A tyrosine in a loop, with a lysine-bearing helix on one side and a run of serines and glycines on the other, marks this site on a C_GCAxxG_C_C family protein from Butyricicoccus. The binder is a 65-residue minibinder that meets it with two helices. Nothing here is measured: every structure and every outcome is a computed prediction.

Target sequence: MLKERATEYYNNGYNCAETIIRAANDEYRLGLTEEAMKLCGGFGGGMGCGKACGALCGGISAISAKLIDTKAHETPELRADCTRLVAAFNRILGDTECKNLKAKYYSGSGCLETVLLGCEALESVME

Starting binder: QKMSEEALFMLFNRVEDKNFAAKRKGEISESEHKEMMEKLQKVIQAYKRNKGDTSEAARLLLELL

Predicted starting complex, target first:
């Protein structure tokens, strides 16, 4: 299950973006290398400053890995699925910005609740 | 002294990163790590209750550096 995988990664010290892409890579067999998944690390903490949620950006990265064969402009379902993920974040979590999601969900477990709700949002798009 | 929201969260993330790094290196225990995370939660609650004014959250956060 995506949430169980994400819980394990987050509790092993991965940030929200790293957690989502690693959990999705395992769950959906995306075939990503370690080097590819490192690209998501910079999205954590809302790109370092409370902007776009790292879990959302990790989810966008997972959709890209699933759908793009060669070029994003030549992948017609990509924009629709990414838009659906953003909509699911707004519906399930209530926001897409790290600063706002921390205000709603941050706890002694860090952003784990945001990550788990983000998994629910991503599942709604990937399946 | 009003800090921008972006600067507040840059500093927040820096404190959080130090806490995770210290735990990774064995410099703090699991309980010390969790206690710091709870202090970070209090910073966020201060940010939330003073919507538009970062001063209290920033003060609390600077005490954690």
């Amino acid at each position: 299950m995506l949430k169980e995988r994400a819980t394990e990664y987050y509790n092993n010290g991965y940030n929200c973006a790293e957690t989502i892409i690693r959990a999705a890579n395992d769950e959906y067999r995306l075939g990503l290398t370690e080097e590819a998944m490192k690209l998501c690390g910079g999205f954590g903490g809302g790109m370092g400053c409370g902007k776009a949620c790292g879990a959302l950006c990790g989810g966008i990265s997972a959709i890209s890995a699933k759908l793009i064969d060669t070029k994003a402009h030549e992948t017609p379902e990509l924009r629709a699925d990414c838009t659906r993920l953003v909509a699911a974040f707004n519906r399930i979590l209530g926001d897409t910005e790290c600063k706002n999601l921390k205000a709603k969900y941050y706890s002694g477990s860090g952003c784990l609740e945001t990550v788990l709700l983000g998994c629910e949002a991503l599942e709604s798009v990937m399946e | 002294q009003k800090m921008s929201e972006e600067a507040l969260f840059m500093l927040f993330n820096r404190v959080e990163d130090k806490n995770f790094a210290a735990k990774r290196k064995g410099e703090i225990s699991e309980s010390e790590h969790k206690e710091m995370m709870e202090k970070l939660q209090k910073v966020i609650q201060a940010y939330k209750r003073n919507k538009g004014d970062t001063s209290e959250a920033a003060r609390l956060l600077l005490e954690l550096l």

Each trial mutates the parent, meaning the best design so far. Mutated residues always belong to the binder, and the partners they touch belong to the target.

Does changing Glu6 to Asp and Leu40 to Arg strengthen or weaken the complex? It is predicted to weaken it, so the parent stays. Asp6, on the first helix, keeps the salt bridge to target Lys51 but no longer lies against that side chain. Arg40, on the second, trades leucine's nonpolar contact with Tyr106 for a hydrogen bond. Lost packing at either position could be the cost.

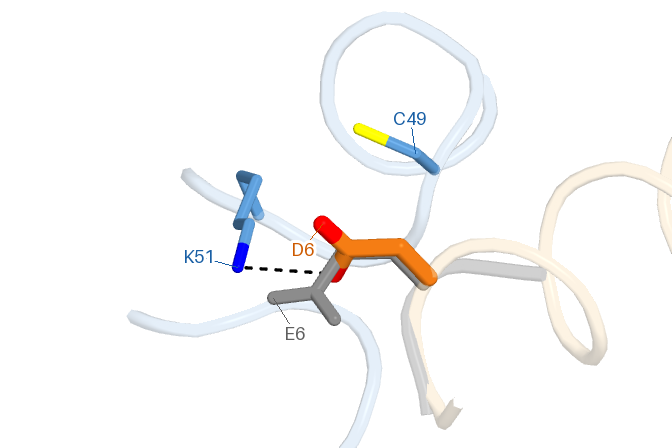
Glu6 to Asp beside target Cys49 and Lys51, with the old side chain gray, the new one orange and the target's residues blue. Throughout, dashed lines are the polar contacts of just the one model drawn; the text goes by what most predictions agree on, which may be fewer bonds.

Would the binder hold more tightly or more loosely with Lys34 to Glu and Met37 to His? Neither: predicted binding is about the same, and neither mutation is kept. Glu34 only grazes the target. His37 extends methionine's contact with Gly108 to Tyr106 and Gly110, and hydrogen bonds to both glycine backbones. Binder Met10 and Ile44 lose contacts, however, which may offset the gain.

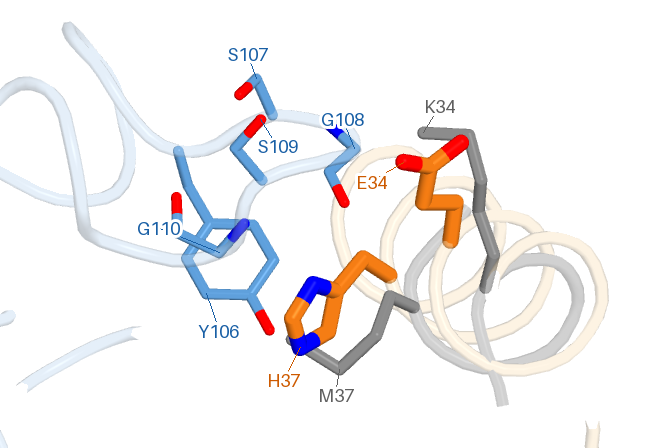
Met37 to His and Lys34 to Glu, with the target loop from Tyr106 to Gly110.

How would you describe the impact of Met10 to Ala and Glu16 to Asp? Negative, the prediction says, and both are dropped. Ala10 scarcely reaches Cys49, where methionine rests. Asp16 keeps the hydrogen bond to Tyr106 but gives up the packing. Both side chains are shorter, probably leaving the first helix less snug.

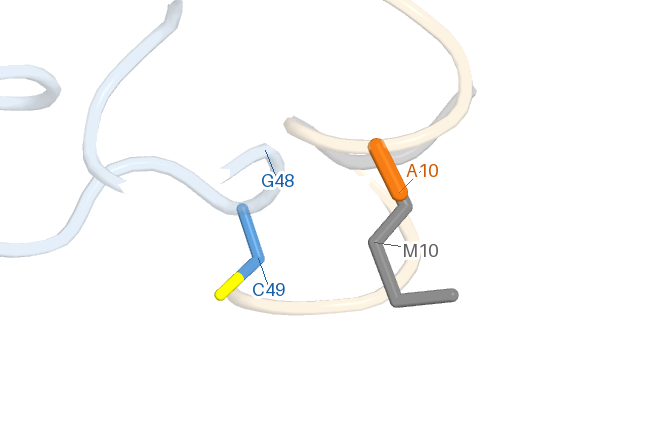
Met10 to Ala near target Gly48 and Cys49.

Do Glu5 to Asp, Glu38 to Lys and Ile44 to Leu strengthen or weaken the complex? They strengthen it in the model, and this variant becomes the parent. Asp5 preserves the salt bridge to Lys99 and nestles against it. Lys38, like the glutamate, just brushes Gly108. Leu44 stays against Lys102 and Tyr106 without isoleucine's contact to Ala103. These small shifts do not reveal which mutation helps.

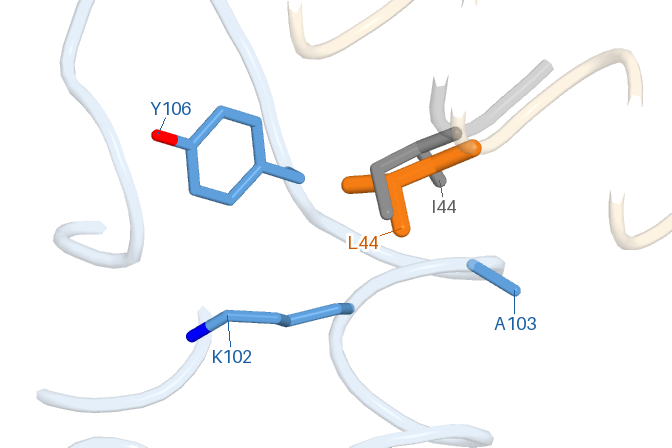
Ile44 to Leu among target Lys102, Ala103 and Tyr106.

With Phe12 to Val and Lys48 to Glu, is binding tighter or looser? It is expected to be about equal, so the parent stands. The smaller Val12 keeps Lys102 but loses Tyr106, while Glu48 touches Ala103 just as lysine does. Binder Glu16 gains a salt bridge to Lys102, perhaps compensating for the missing ring.

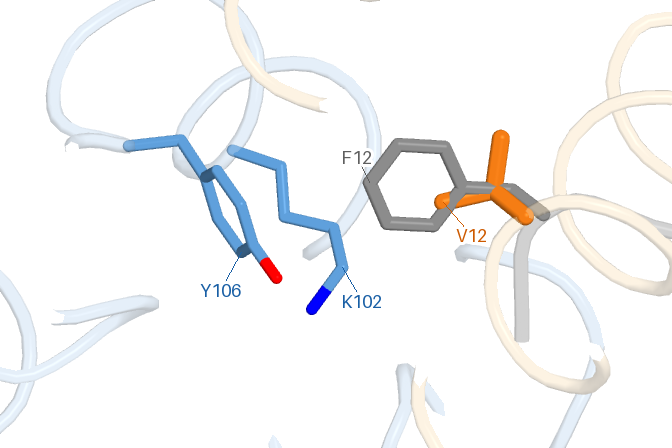
Phe12 to Val beside target Lys102 and Tyr106.

What is the impact of Phe9 to Ser, Asn13 to Lys and Gln41 to Val? Strongly negative, by computation, and none is kept. Phe9 spans Cys49, Gly50, Lys99 and Lys102, whereas serine reaches only Cys49. Lys13 loses asparagine's hydrogen bonds to the backbone of Gly45 and Gly48, and Val41 loses glutamine's to the backbone of Tyr106. Packing and polar anchoring disappear together, so the blame cannot be divided.

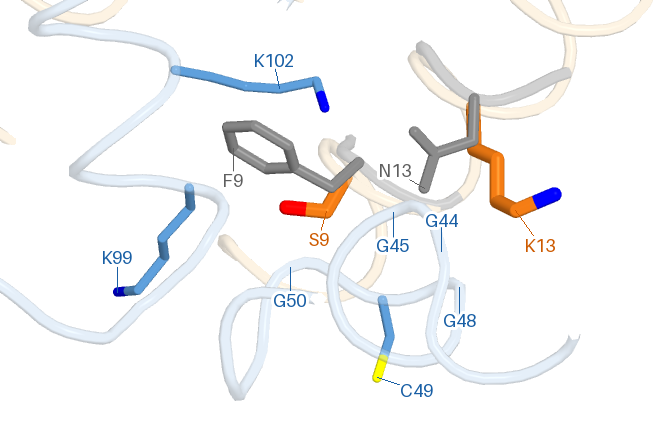
Phe9 to Ser and Asn13 to Lys, with target Gly45, Gly48, Cys49, Gly50, Lys99 and Lys102.

Do Glu6 to Asn and Leu44 to Arg make the complex stronger or weaker? Much weaker, as predicted, and the parent remains. The model finds no reliable placement for the binder, so the new contacts are unknown. Asparagine lacks the charge that pairs with Lys51, and arginine would bring positive charge to leucine's spot beside Lys102. Either could be damaging.

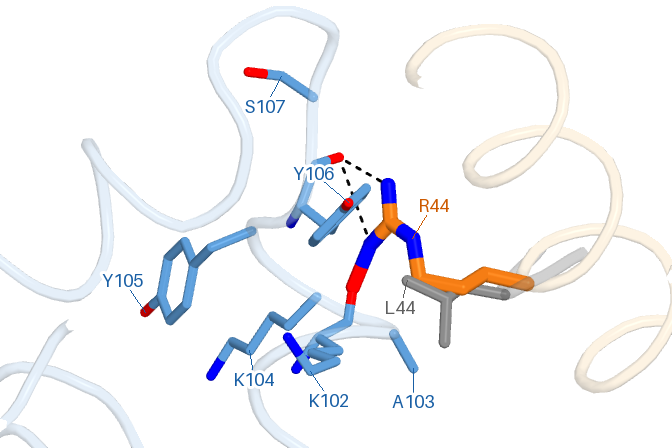
Leu44 to Arg, with the target stretch from Lys102 to Ser107.

Would Phe9 to Val and Asn13 to Asp tighten or loosen the binder's hold? They are predicted to loosen it greatly and are discarded. Val9 retains Cys49 and Gly50 but reaches neither Lys99 nor Lys102. Asp13 forms a salt bridge with Lys102 and abandons the backbone of Gly45 and Gly48. Unlike asparagine, aspartate has no side-chain hydrogen to donate, which may explain the switch.

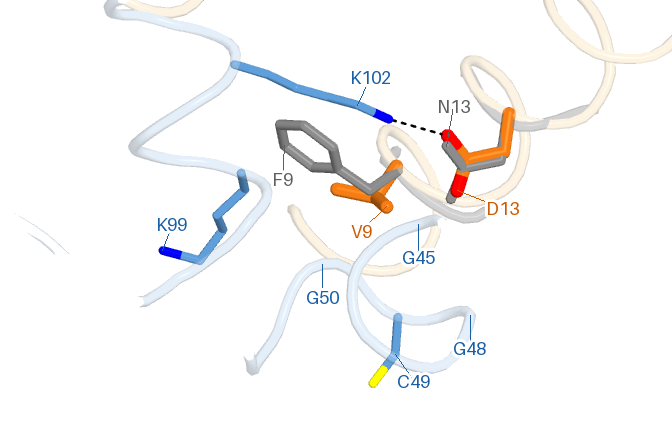
Phe9 to Val and Asn13 to Asp, with target Gly45, Gly48, Cys49, Gly50, Lys99 and Lys102.

How do Phe9 to Tyr, Met10 to Arg and Glu16 to Asp affect binding? The predicted effect is strongly negative, leaving the parent in place. Tyr9 keeps phenylalanine's partners and adds a hydrogen bond to the Lys99 backbone. Asp16 still engages Tyr106, and Arg10 only skims Cys49, where methionine rests. The contacts hardly explain so large a drop, though arginine may be unwelcome near the target's lysines.

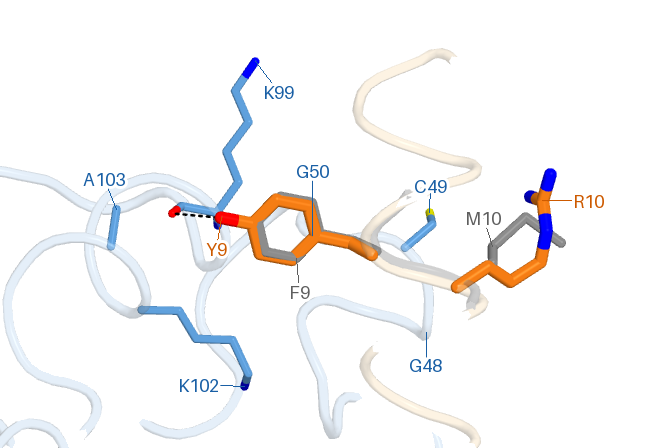
Phe9 to Tyr and Met10 to Arg, with target Gly48, Cys49, Gly50, Lys99, Lys102 and Ala103.

Is the complex strengthened or weakened by Glu6 to Lys and Glu16 to Asn? The computed complex is far weaker, and neither carries forward. Lys6 still touches Cys49 but replaces the salt bridge to Lys51 with a like charge. Asn16 hydrogen bonds to Tyr106 without glutamate's packing. Removing acids probably suits this lysine-rich surface poorly.

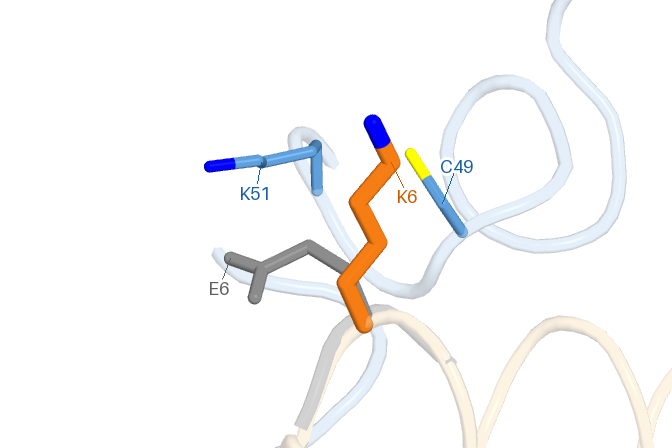
Glu6 to Lys near target Cys49 and Lys51.

Does a variant with Asp5 to Glu and Glu6 to Gln bind more tightly or more loosely? More loosely, in the model, so it is set aside. Glu5 keeps the salt bridge to Lys99 but loses the close packing. Gln6 is about glutamate's size, yet holds only Cys49 and lets go of Lys51, suggesting that the charge matters there.

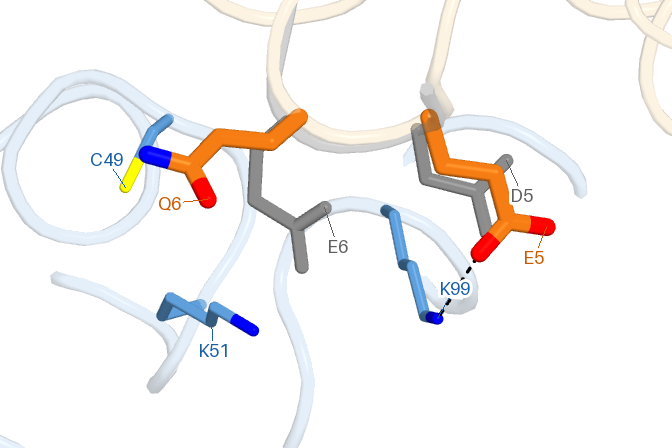
Glu6 to Gln and Asp5 to Glu, with target Cys49, Lys51 and Lys99.

What impact do Met10 to Tyr and Lys48 to Val have? Most likely a negligible one, by prediction, and the parent is unchanged. The binder's new tyrosine makes only glancing contact with Gly48 and Cys49, while Val48 takes over lysine's contact with Ala103. Neither original side chain seems essential.

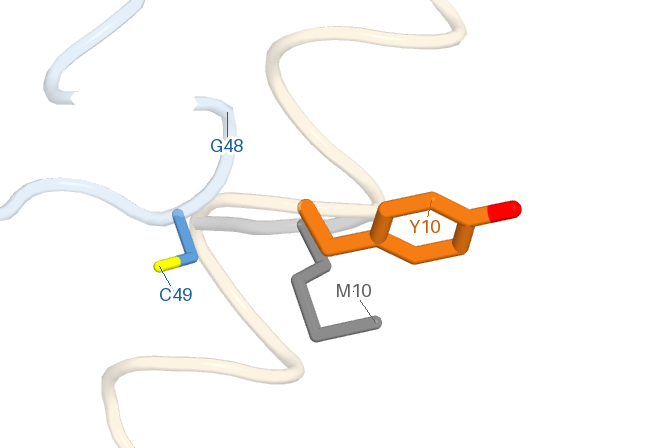
Met10 to Tyr near target Gly48 and Cys49.

Do Met37 to His and Tyr47 to Trp strengthen or weaken the complex? They are predicted to strengthen it, and both enter the new parent. His37 hydrogen bonds to Tyr106 and lies along Gly108, Ser109 and Gly110, where methionine meets only Gly108. The larger Trp47 settles against Lys99 and Ala103, which tyrosine scarcely reaches. Binder Glu16 also gains a salt bridge to Lys102. His37 brings no net gain in its earlier trial, so tryptophan may be important, but neither is tested alone.

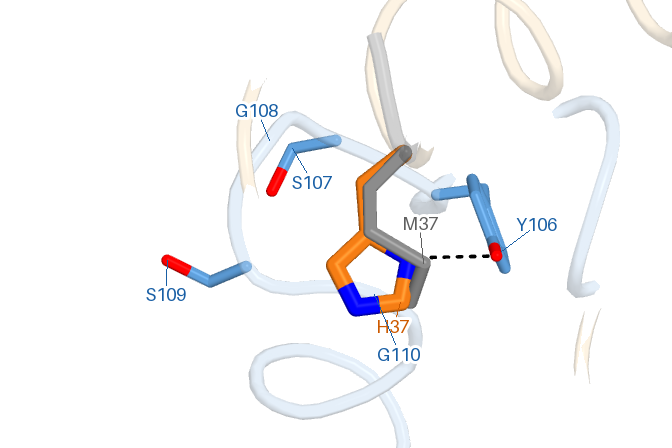
Met37 to His along the target loop from Tyr106 to Gly110.

Would Glu16 to Ala, Phe20 to Tyr and Leu44 to Gln give a tighter or looser binder? A far looser one is predicted, and the parent stays. No trustworthy bound arrangement emerges. Alanine cannot make glutamate's bonds to Lys102 and Tyr106, and glutamine puts a polar group where leucine meets those same residues. Tyr20 adds a hydroxyl to the ring that contacts target Tyr10 and Gly13. Any of these could contribute.

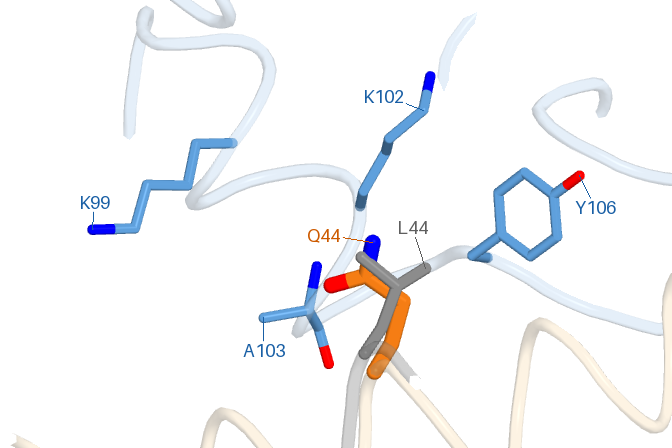
Leu44 to Gln, with target Lys99, Lys102, Ala103 and Tyr106.

How would you describe the effect of His37 to Gln, Trp47 to Tyr and Lys48 to Ala? Negative, according to the model, so none is retained. Gln37 keeps the hydrogen bond to Tyr106 and the contact with Gly108 but loses Ser109 and Gly110. Tyr47 and Ala48 make only faint contact with the target helix. The second helix covers less surface, a plausible reason for the decline.

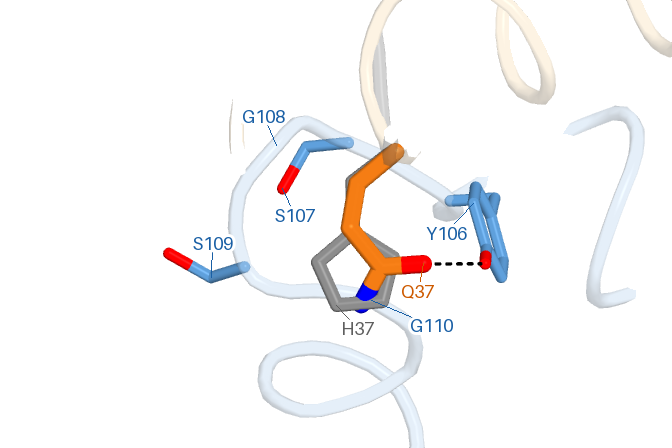
His37 to Gln beside the target loop from Tyr106 to Gly110.

Do Leu40 to Val and Leu44 to Tyr reinforce or weaken the complex? They weaken it sharply in the prediction and are dropped. Both positions keep their partners, and Tyr44 even adds a hydrogen bond to Lys102. However, binder Phe9 loses Lys102, and Phe12 loses Lys102 and Tyr106. The bulkier tyrosine may be crowding its neighbors away from the target.

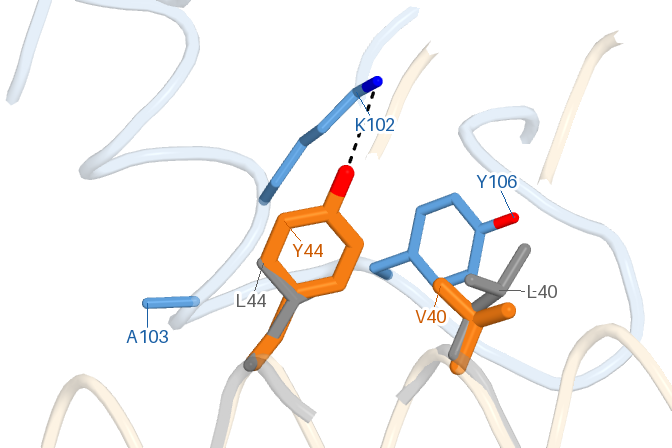
Leu44 to Tyr and Leu40 to Val, with target Lys102, Ala103 and Tyr106.

Is binding tighter or looser with Asp5 to Gln, Met10 to Leu and His37 to Tyr? It is expected to be much looser, and the parent holds. Neutral Gln5 loses the salt bridge to Lys99, while Leu10 stays as peripheral as methionine is in this parent. Tyr37 covers the loop but lacks histidine's hydrogen bond to Tyr106, and binder Glu16 loses its bridge to Lys102. The missing polar pairings probably matter.

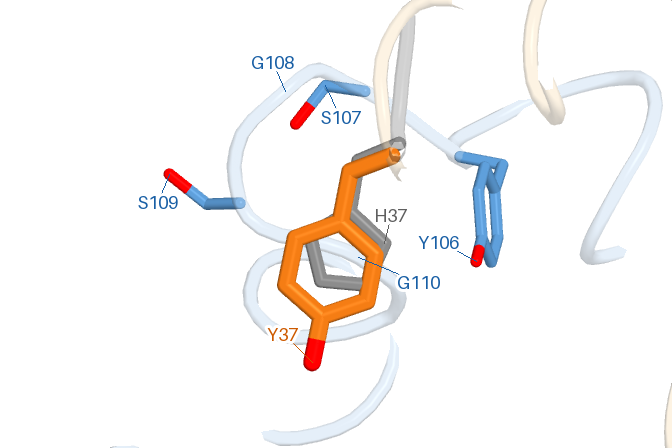
His37 to Tyr along the target loop from Tyr106 to Gly110.

The best design overall carries Glu5 to Asp, Met37 to His, Glu38 to Lys, Ile44 to Leu and Tyr47 to Trp. It is predicted to bind far better than the starting binder, with a confidently modelled interface.

Final binder: QKMSDEALFMLFNRVEDKNFAAKRKGEISESEHKEMHKKLQKVLQAWKRNKGDTSEAARLLLELL

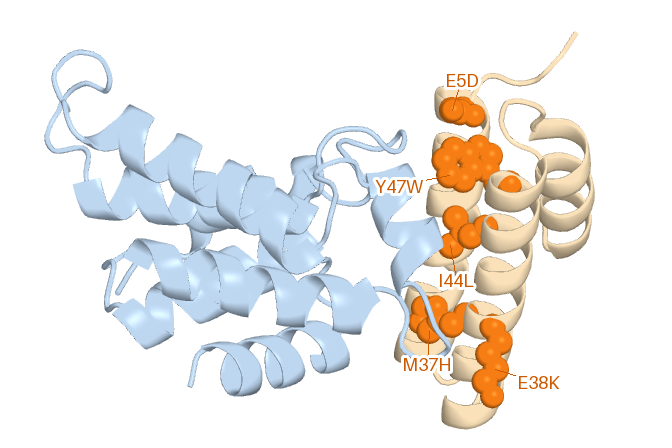
The final complex, with the target pale blue, the binder pale orange and side chains that differ from the start as orange spheres.

So what does this target want from a binder? Although mutations are only tested in groups, the predictions favor acids facing its lysines: Asp5 for Lys99, Glu6 for Lys51, and Glu16 for Lys102 and Tyr106. They favor Phe9 bridging the Cys49 loop and the target helix, with Asn13 bonding to the glycine backbone nearby. On the second helix, they favor Leu40 and Leu44 against Tyr106, Gln41 bonding to its backbone, His37 along the adjoining loop, and a large ring, Trp47, over Lys99 and Ala103.

Binder positions 12 and 48 appear more forgiving, and position 10 accepts tyrosine. The predictions argue against neutralizing or reversing the acids, shortening Glu6 or Glu16, shrinking Phe9, and putting polar or bulky side chains at position 44. A new hydrogen bond seldom appears to repay lost packing.